# Fitting an antibody Fv to a response regulator receiver protein

The site on this bacterial response regulator receiver protein posed a mixed chemical problem. Its largely helical surface placed arginines and small polar residues beside hydrophobic side chains, so a binder had to cover nonpolar surface while compensating the charges it shielded from water.

Target sequence: MFVVDDDPSVLRSLGRMFQVWGYEVECFAQPRKMLEREPWRGPGCVVMDLRMPDLNGLELQQELRRAGWTQPIVFISAHGDTLTVTQAMKAGAMDFLPKPFSTEELLTAVERALARDSLAGP

Starting Fv: VH: EVQLVQSGAEVKKPGSSVKVSCKASGYTSTYYIMHWVRQAPGQGLEWIGEILDTFGKTNYNQKFKDRATLTVDKSTSTAYMELSSLRSEDTAVYYCARFELDPSDEEDVEIWGQGTLVTVSS VL: DIQMTQSPSSVSASVGDRVTITCKASQGIGTMLAWYQQKPGKSPKLLIYAANKLASGVPSRFSDSGSGTDFTLTISSLQPEDFATYFCQQEGKLPLTFGGGTKVEIK

Co-folded model of the target and the binder:
Amino acid sequence: MFVVDDDPSVLRSLGRMFQVWGYEVECFAQPRKMLEREPWRGPGCVVMDLRMPDLNGLELQQELRRAGWTQPIVFISAHGDTLTVTQAMKAGAMDFLPKPFSTEELLTAVERALARDSLAGP
Amino acid sequence: EVQLVQSGAEVKKPGSSVKVSCKASGYTSTYYIMHWVRQAPGQGLEWIGEILDTFGKTNYNQKFKDRATLTVDKSTSTAYMELSSLRSEDTAVYYCARFELDPSDEEDVEIWGQGTLVTVSS
Amino acid sequence: DIQMTQSPSSVSASVGDRVTITCKASQGIGTMLAWYQQKPGKSPKLLIYAANKLASGVPSRFSDSGSGTDFTLTISSLQPEDFATYFCQQEGKLPLTFGGGTKVEIK
């Protein structure tokens, strides 16, 4: 699991939740730090915030794809920005979860994303 | 004001079990991780394990995996830690700590119980 | 398991001094580090998480720096109420592990 969010409290909560659920998790407070990581080649999912300073979620999605990341992306947002959501989904995002969402909703979205990634596999 | 209130001090014989309770009082959310940590007299902190409230998902420090059992009773807002096959080295103060998983709440709330002294002596 | 090596084990300092505590992880943990303060007879209290975020109500004289394996807690101007033991904790991998603690004593 990969989590990208510039809000430290959200990053900690999501990282801890996925870790408790049994995922190996890497968390990035800065989008550019994830781009410095060698692309993951195994099964996985990226959960990221749409709004981040420096490099927003849409820009990060594009850069990850350009760098060779193939994992599904699930976006989260504090606001239901209809235009930004539409752009994310057109760019190939697996899902979008507006806040507030339950732990169950997030885990369901991630498990669905992982299942489709497994089927699409290398 | 939200508080975690733990059960009282206990004196146990080697080979027996102890079950420490941790009750949330005041306002509480339904999405949290409960951690259990112990501190031997004059010593540092040692993580026992954690439980995710909604699903009962548990992770244990391998050191305690065969002896520790974490449970939650949602109807009473009470978490439990049971430690079996007690030894003298299990003498410690046992803490519960609650980490809130509400992604819509930007405040990071982590609350610790007052501690429960468990003394194991023959 | 990720070992957390904390230094120094104790420090004596005067009110107004700058105090620096280091914490080293045996493996990279990104920014998944927390700092706790524990006063005698009390439970630990969260000071800093995600390696740079102050918890609610924590004075700005507390700060943290670092990422990966090397982290530093700084108290910029020590106050009498800062007499306590300080622990780092990594949240990068299970099992969660703590540093051995640093006892800060006011001269």
């Amino acid at each position: 699991m990969f989590v990208v969010d510039d809000d430290p409290s959200v990053l900690r909560s999501l990282g801890r939740m996925f870790q408790v659920w049994g995922y190996e998790v890497e968390c990035f407070a800065q989008p550019r730090k994830m781009l410095e990581r060698e692309p993951w080649r195994g099964p996985g999912c990226v959960v990221m915030d749409l709004r981040m300073p420096d490099l927003n979620g849409l820009e990060l999605q594009q850069e990850l794809r350009r760098a060779g990341w193939t994992q599904p992306i699930v976006f989260i947002s504090a606001h239901g920005d209809t235009l930004t959501v539409t752009q994310a989904m057109k760019a190939g995002a697996m899902d979008f979860l507006p806040k507030p969402f339950s732990t169950e909703e997030l885990l369901t979205a991630v498990e669905r994303a992982l299942a489709r990634d497994s089927l699409a596999g290398p | 004001e939200v508080q975690l209130v733990q059960s009282g001090a206990e004196v146990k014989k080697p080979g027996s079990s102890v079950k420490v309770s941790c009750k949330a009082s005041g306002y509480t959310s339904t999405y949290y991780i409960m951690h259990w940590v112990r501190q031997a007299p004059g010593q540092g902190l040692e993580w026992i394990g954690e439980i995710l409230d909604t699903f009962g998902k548990t992770n244990y420090n391998q050191k305690f995996k065969d002896r520790a059992t974490l449970t939650v009773d949602k109807s009473t807002s009470t978490a439990y830690m049971e430690l079996s096959s007690l030894r003298s080295e299990d003498t410690a103060v046992y803490y519960c700590a609650r980490f809130e998983l509400d992604p819509s709440d930007e405040e990071d709330v982590e609350i610790w119980g007052q501690g429960t002294l468990v003394t194991v002596s023959s | 398991d990720i070992q957390m090596t904390q230094s120094p084990s104790s420090v004596s300092a005067s009110v107004g001094d700058r105090v620096t505590i280091t914490c080293k992880a045996s493996q990279g943990i990104g920014t998944m580090l927390a700092w706790y303060q524990q006063k005698p007879g009390k439970s630990p209290k969260l000071l800093i998480y995600a390696a740079n975020k102050l918890a609610s109500g924590v004075p700005s004289r507390f700060s943290d720096s670092g990422s990966g394996t090397d982290f530093t807690l700084t108290i910029s101007s020590l106050q009498p109420e800062d007499f306590a033991t300080y622990f780092c904790q990594q949240e990068g991998k299970l099992p969660l592990t703590f540093g051995g603690g640093t006892k800060v004593e006011i001269k």

All structures and changes in binding described here were predicted by computation, and none was measured. Numbering runs sequentially along each chain and follows no antibody scheme.

In the starting model, heavy-chain CDR-H2 lay against target Val20 and Trp21, while CDR-H3 and the light chain surrounded the target helix bearing Arg12 and Arg16. Each mutant was compared with the baseline, meaning the best design up to that point, and only improvements were carried forward.

## 1. Heavy-chain p.Phe99Tyr

Phe99 in CDR-H3 rested against target Arg12, Ser13 and Arg16. In this binder, tyrosine did not appreciably alter predicted binding. It hydrogen-bonded to the side chain and backbone of target Ser13 but lost the Arg16 contact, which may have been an even trade.

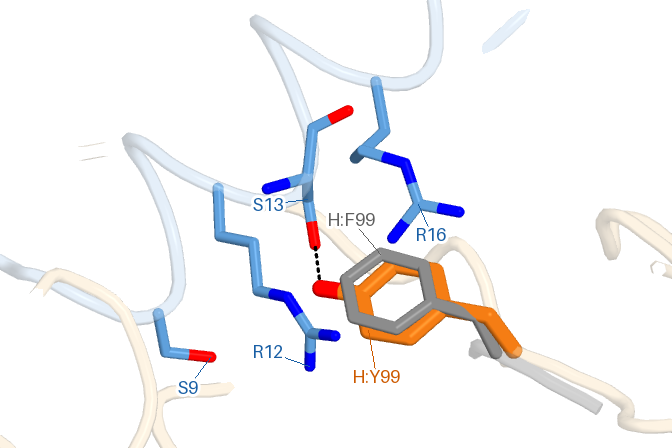
Heavy-chain p.Phe99Tyr, with the old side chain in gray, the new one in orange, and target Ser9, Arg12, Ser13 and Arg16 in blue. The close-ups each come from a single predicted structure, whose polar contacts are dashed; the text follows the consensus of the predictions, so the two can differ.

## 2. Heavy-chain p.Glu107Asp

Glu107 in CDR-H3 had no consistent contact with the target. Versus the baseline, the aspartate mutant was predicted to be about as good a binder. The shorter acid found no partner either, and neighboring heavy-chain Glu106 lost its backbone hydrogen bond to target Ser9 without evident cost.

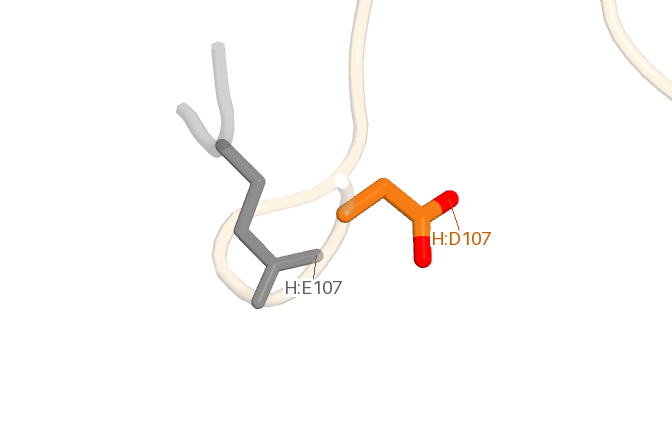
Heavy-chain p.Glu107Asp, with the old binder overlaid on the new pose and no target residue near enough to draw.

## 3. Heavy-chain p.Glu110Asp

Glu110 in CDR-H3 formed a salt bridge with target Arg12. Engineered into the baseline, aspartate preserved modelled binding. It kept that bridge, which probably helped, although heavy-chain Asp108 lost its own and heavy-chain Phe55 left target Leu107. Heavy-chain Glu106 also no longer sat near the like charge of target Asp7, possibly offsetting those losses.

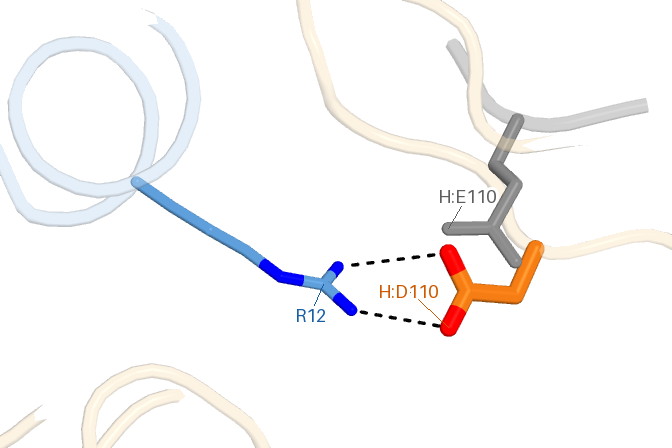
Heavy-chain p.Glu110Asp beside target Arg12.

## 4. Light-chain p.Ala50Lys

Ala50 in CDR-L2 only grazed target Pro8. Carrying lysine, the binder was expected to attach with about equal firmness. The longer side chain reached target Leu11 and Arg12, but placing a positive charge near an arginine may have cancelled the benefit of that packing.

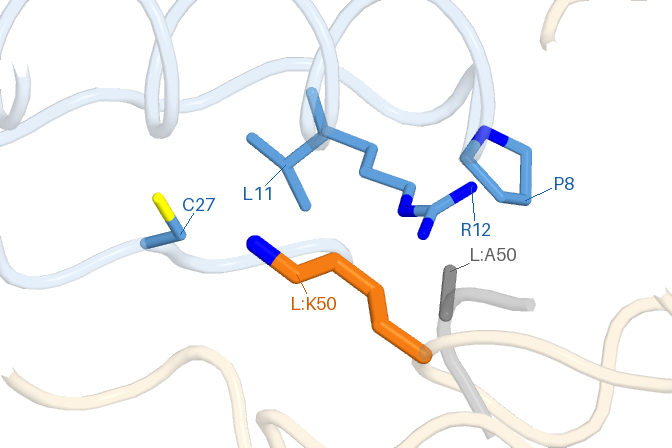
Light-chain p.Ala50Lys with target Pro8, Leu11, Arg12 and Cys27.

## 5. Light-chain p.Ala34Asp

Ala34 in CDR-L1 made marginal contact with target Arg12. In comparison to the baseline, the aspartate mutant showed a large loss of predicted affinity. The complex could not be modelled reliably, so its contacts offered no explanation. This position usually lies near the junction of the variable domains, where burying a carboxylate might cost more than a nearby arginine could repay.

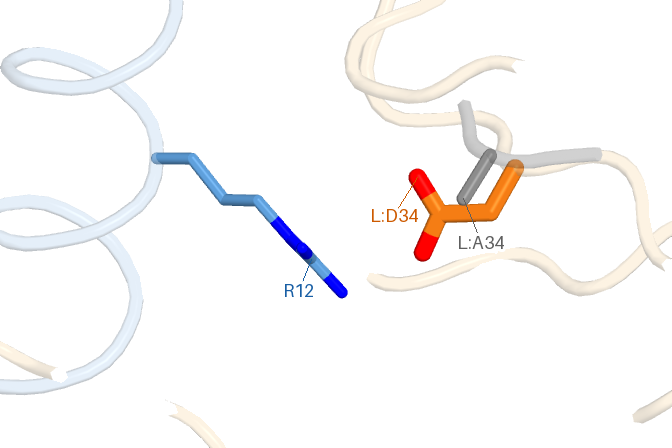
Light-chain p.Ala34Asp beside target Arg12.

## 6. Light-chain p.Glu91Leu

Glu91 in CDR-L3 formed a salt bridge with target Arg12, leaned on Arg16 and hydrogen-bonded through its backbone to Gln19. With leucine in place, computed binding fell. The resulting pose was uncertain, but leucine cannot pair with arginine, making the missing charge a likely cause.

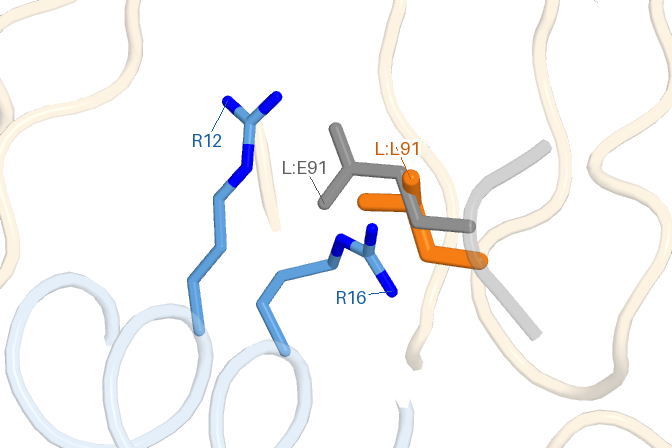
Light-chain p.Glu91Leu with target Arg12 and Arg16.

## 7. Heavy-chain p.Leu101Tyr

Leu101 in CDR-H3 lay against target Ser13 and Met17. In this binder, tyrosine left predicted binding essentially unaltered. The ring kept both contacts, suggesting room for a larger uncharged residue. Elsewhere, the heavy chain gained contacts with target Phe101, Thr103 and Glu104, while its Asp108 lost the bridge to target Arg12.

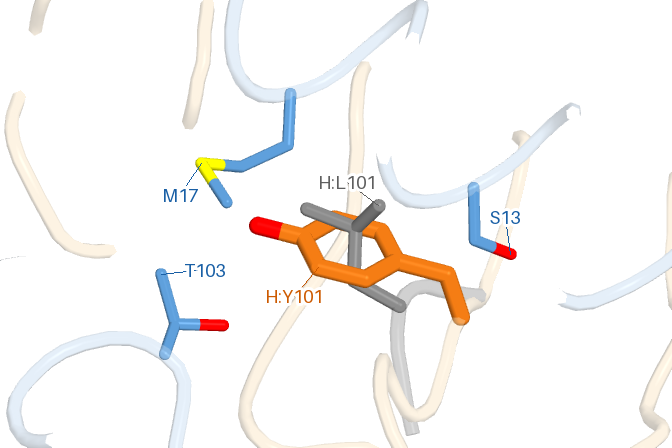
Heavy-chain p.Leu101Tyr with target Ser13, Met17 and Thr103.

## 8. Heavy-chain p.Ile33Asn

Ile33 in CDR-H1 was nestled against target Arg16 and Val20. Versus the baseline, the asparagine mutant was predicted to be the weaker binder. No dependable structure emerged, though a polar amide would plausibly be a poor substitute for hydrocarbon against a valine and the aliphatic stem of an arginine.

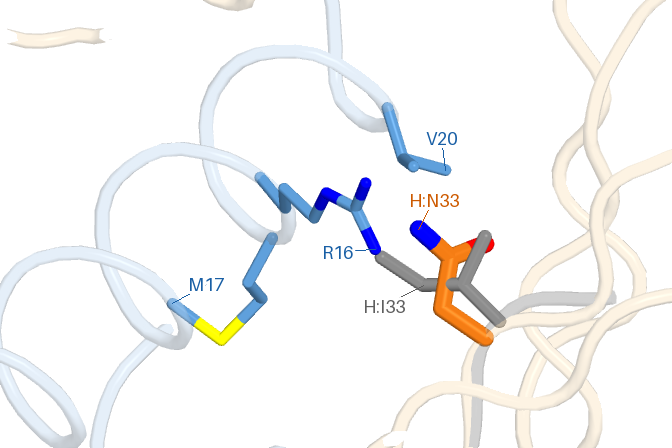
Heavy-chain p.Ile33Asn with target Arg16, Met17 and Val20.

## 9. Heavy-chain p.Pro103Phe

Pro103 in CDR-H3 touched target Phe101. Engineered into the baseline, phenylalanine greatly tightened modelled binding, and this mutant became the new baseline.

The ring kept the contact with target Phe101 and also reached Ser13, Leu14, Met17, Thr103 and Leu106. It probably filled a largely hydrophobic hollow between the helices that proline was too small to occupy.

Removing proline may also have let the loop settle differently. Heavy-chain Asp102 gained a backbone hydrogen bond to target Ser13, and heavy-chain Asp105 formed a salt bridge with target Lys99 while replacing heavy-chain Glu106 as the acid near target Asp7.

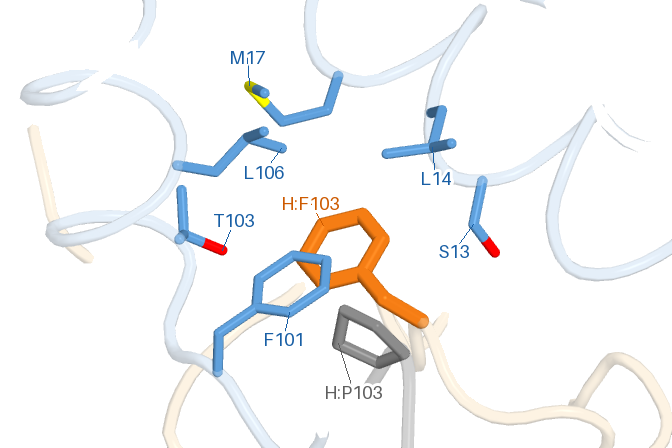
Heavy-chain p.Pro103Phe with target Ser13, Leu14, Met17, Phe101, Thr103 and Leu106.

## 10. Light-chain p.Thr31Val

Thr31 in CDR-L1 had no lasting contact with the target. Carrying valine, the binder was expected to attach more firmly, and the change joined heavy-chain Phe103 in the baseline.

Valine only brushed target Leu11 and Ala29. Adjacent light-chain Met32 gained contact with target Arg12, while heavy-chain Tyr31 and Leu101 lost touch with target Ser102 and Ser13, respectively. Exchanging a hydroxyl for a methyl may have suited this nonpolar edge, but such faint contacts did not fully explain the gain.

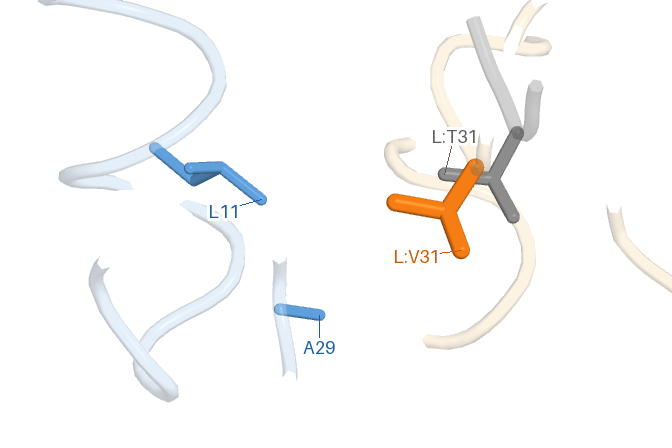
Light-chain p.Thr31Val with target Leu11 and Ala29.

## 11. Heavy-chain p.Tyr31Glu

Tyr31 in CDR-H1 now rested on target Thr103 and Glu104, hydrogen-bonding to the latter. In comparison to the baseline, the glutamate mutant showed no clear change in predicted affinity. It lay against target Thr103 and hydrogen-bonded to its backbone and hydroxyl, while heavy-chain Phe55 lost contact with that residue. One set of polar interactions apparently substituted for another.

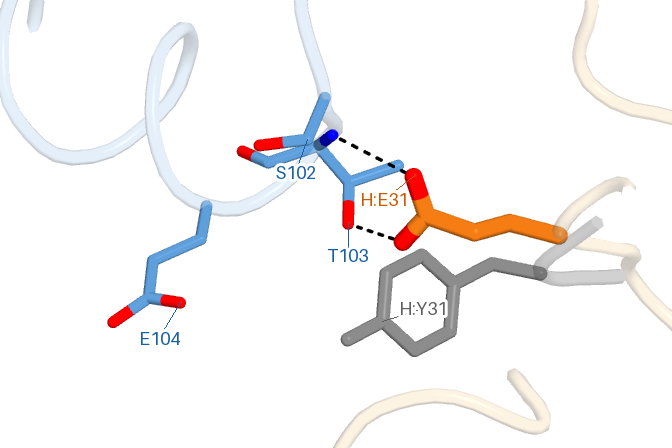
Heavy-chain p.Tyr31Glu with target Ser102, Thr103 and Glu104.

## 12. Heavy-chain p.Asp108Ser

Asp108 in CDR-H3 touched target Ser9 and formed a salt bridge with Arg12. With serine in place, computed binding stayed level. New hydrogen bonds to target Ser9 and Ser13 may have compensated for the bridge, particularly as other binder acids remained available to Arg12.

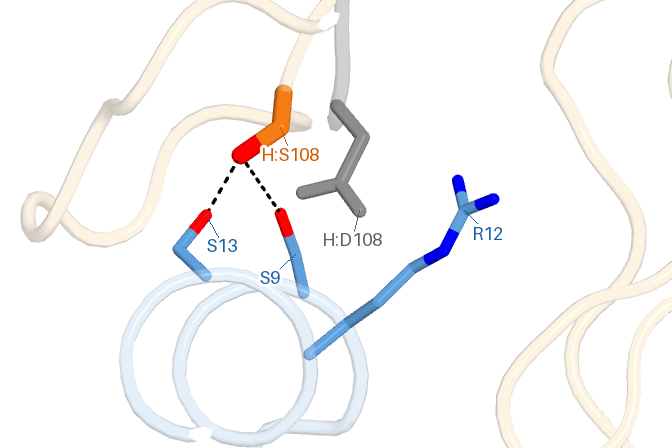
Heavy-chain p.Asp108Ser with target Ser9, Arg12 and Ser13.

## 13. Heavy-chain p.Asp105Ser

Asp105 in CDR-H3 sat near the like charge of target Asp7, with no steady bridge to Lys99 in this baseline. Changing it to serine did not noticeably alter predicted binding. Serine made only glancing contact with target Asp7 and Val10, so the repulsion it removed had probably been weak.

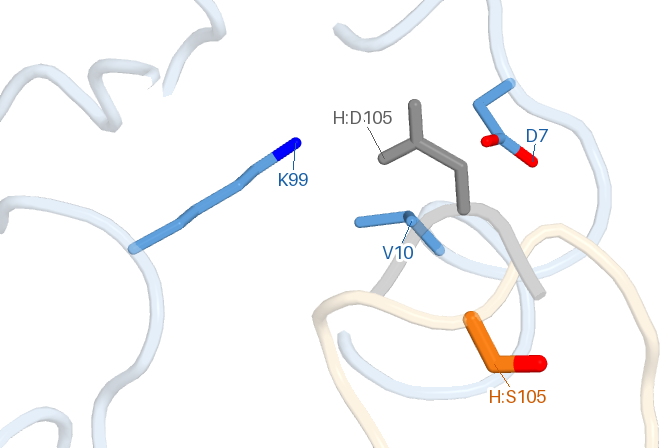
Heavy-chain p.Asp105Ser with target Asp7, Val10 and Lys99.

## 14. Heavy-chain p.Leu101Lys

Leu101 in CDR-H3 now leaned on target Met17 alone. Versus the baseline, the lysine mutant was predicted to bind more weakly. Lysine contacted target Ser13 instead, and heavy-chain Asp102 lost its backbone hydrogen bond to that serine, although contacts with target Val20 and Ser9 were gained elsewhere. Since tyrosine had been tolerated earlier, the likely problem was charge and lost Met17 packing more than size.

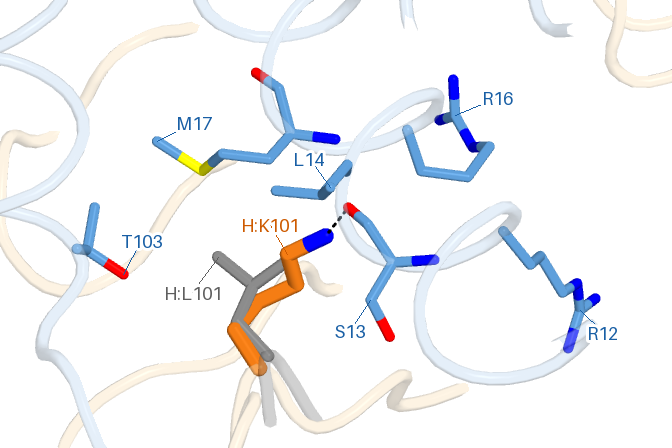
Heavy-chain p.Leu101Lys with target Arg12, Ser13, Leu14, Arg16, Met17 and Thr103.

## 15. Heavy-chain p.Asp102Ser

Asp102 in CDR-H3 hydrogen-bonded through its backbone to target Ser13. Engineered into the baseline, serine preserved modelled binding. The same bond persisted, presumably because it did not depend on the acidic side chain.

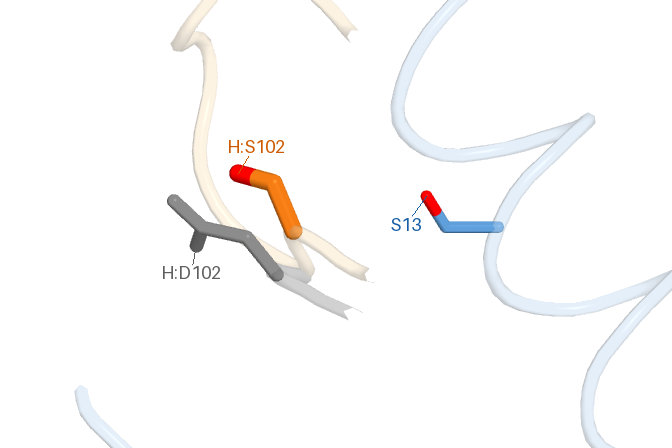
Heavy-chain p.Asp102Ser beside target Ser13.

## 16. Heavy-chain p.Glu110Tyr

Glu110 in CDR-H3 still paired with target Arg12. Carrying tyrosine, the binder was expected to attach less firmly. The ring scarcely reached that arginine, heavy-chain His35 lost its hydrogen bond to target Arg16, and light-chain Tyr49 left target Pro8. Given the earlier tolerance of aspartate, this position probably needed a carboxylate, though the ring's bulk may also have disturbed the fit.

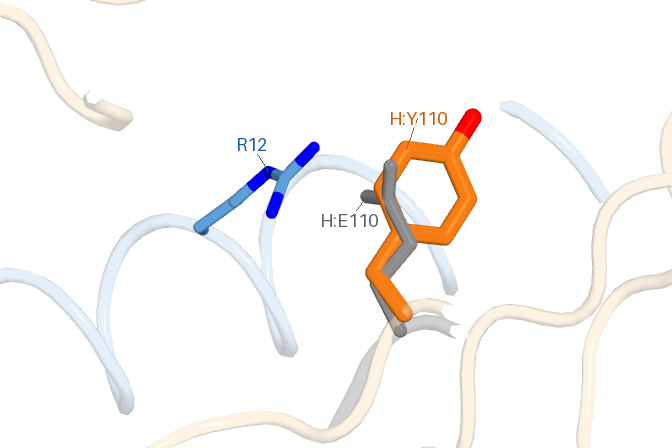
Heavy-chain p.Glu110Tyr beside target Arg12.

## The final design and what the predictions favored

The best design carried heavy-chain p.Pro103Phe / light-chain p.Thr31Val. Its predicted binding was far better than that of the starting Fv, with moderate confidence in the modelled interface.

Final Fv: VH: EVQLVQSGAEVKKPGSSVKVSCKASGYTSTYYIMHWVRQAPGQGLEWIGEILDTFGKTNYNQKFKDRATLTVDKSTSTAYMELSSLRSEDTAVYYCARFELDFSDEEDVEIWGQGTLVTVSS VL: DIQMTQSPSSVSASVGDRVTITCKASQGIGVMLAWYQQKPGKSPKLLIYAANKLASGVPSRFSDSGSGTDFTLTISSLQPEDFATYFCQQEGKLPLTFGGGTKVEIK

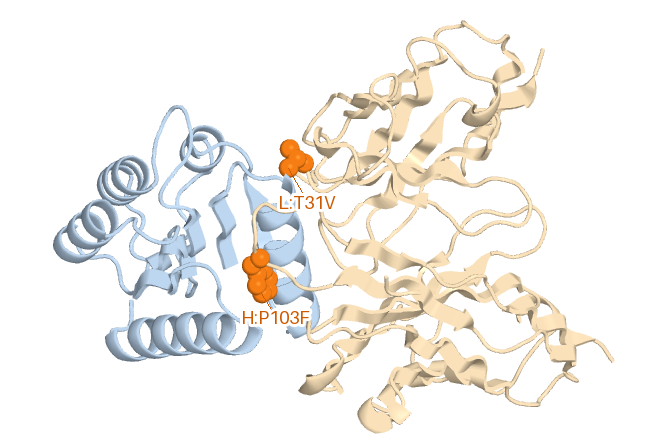
The final complex, with the target in pale blue, the binder in pale orange and the side chains that differ from the start as orange spheres.

The predictions favored a large hydrophobic ring at heavy-chain 103, set among target Leu14, Met17, Phe101 and Leu106. They also favored leucine or tyrosine at heavy-chain 101 against target Met17, a nonpolar residue at heavy-chain 33 against target Arg16 and Val20, and valine over threonine at light-chain 31.

Target Arg12 was best served by acids at light-chain 91 and heavy-chain 110, whereas those at heavy-chain 102, 105 and 108 could each give way to serine. Heavy-chain His35 and Glu50 engaged target Arg16, and heavy-chain Leu52 and Phe55 covered target Trp21, although none of these positions was varied.

The predictions argued against lysine at heavy-chain 101, a polar amide at heavy-chain 33, and bulky neutral replacements for light-chain Glu91 or heavy-chain Glu110. Most strongly, they favored keeping light-chain 34 small and uncharged, even with target Arg12 close by.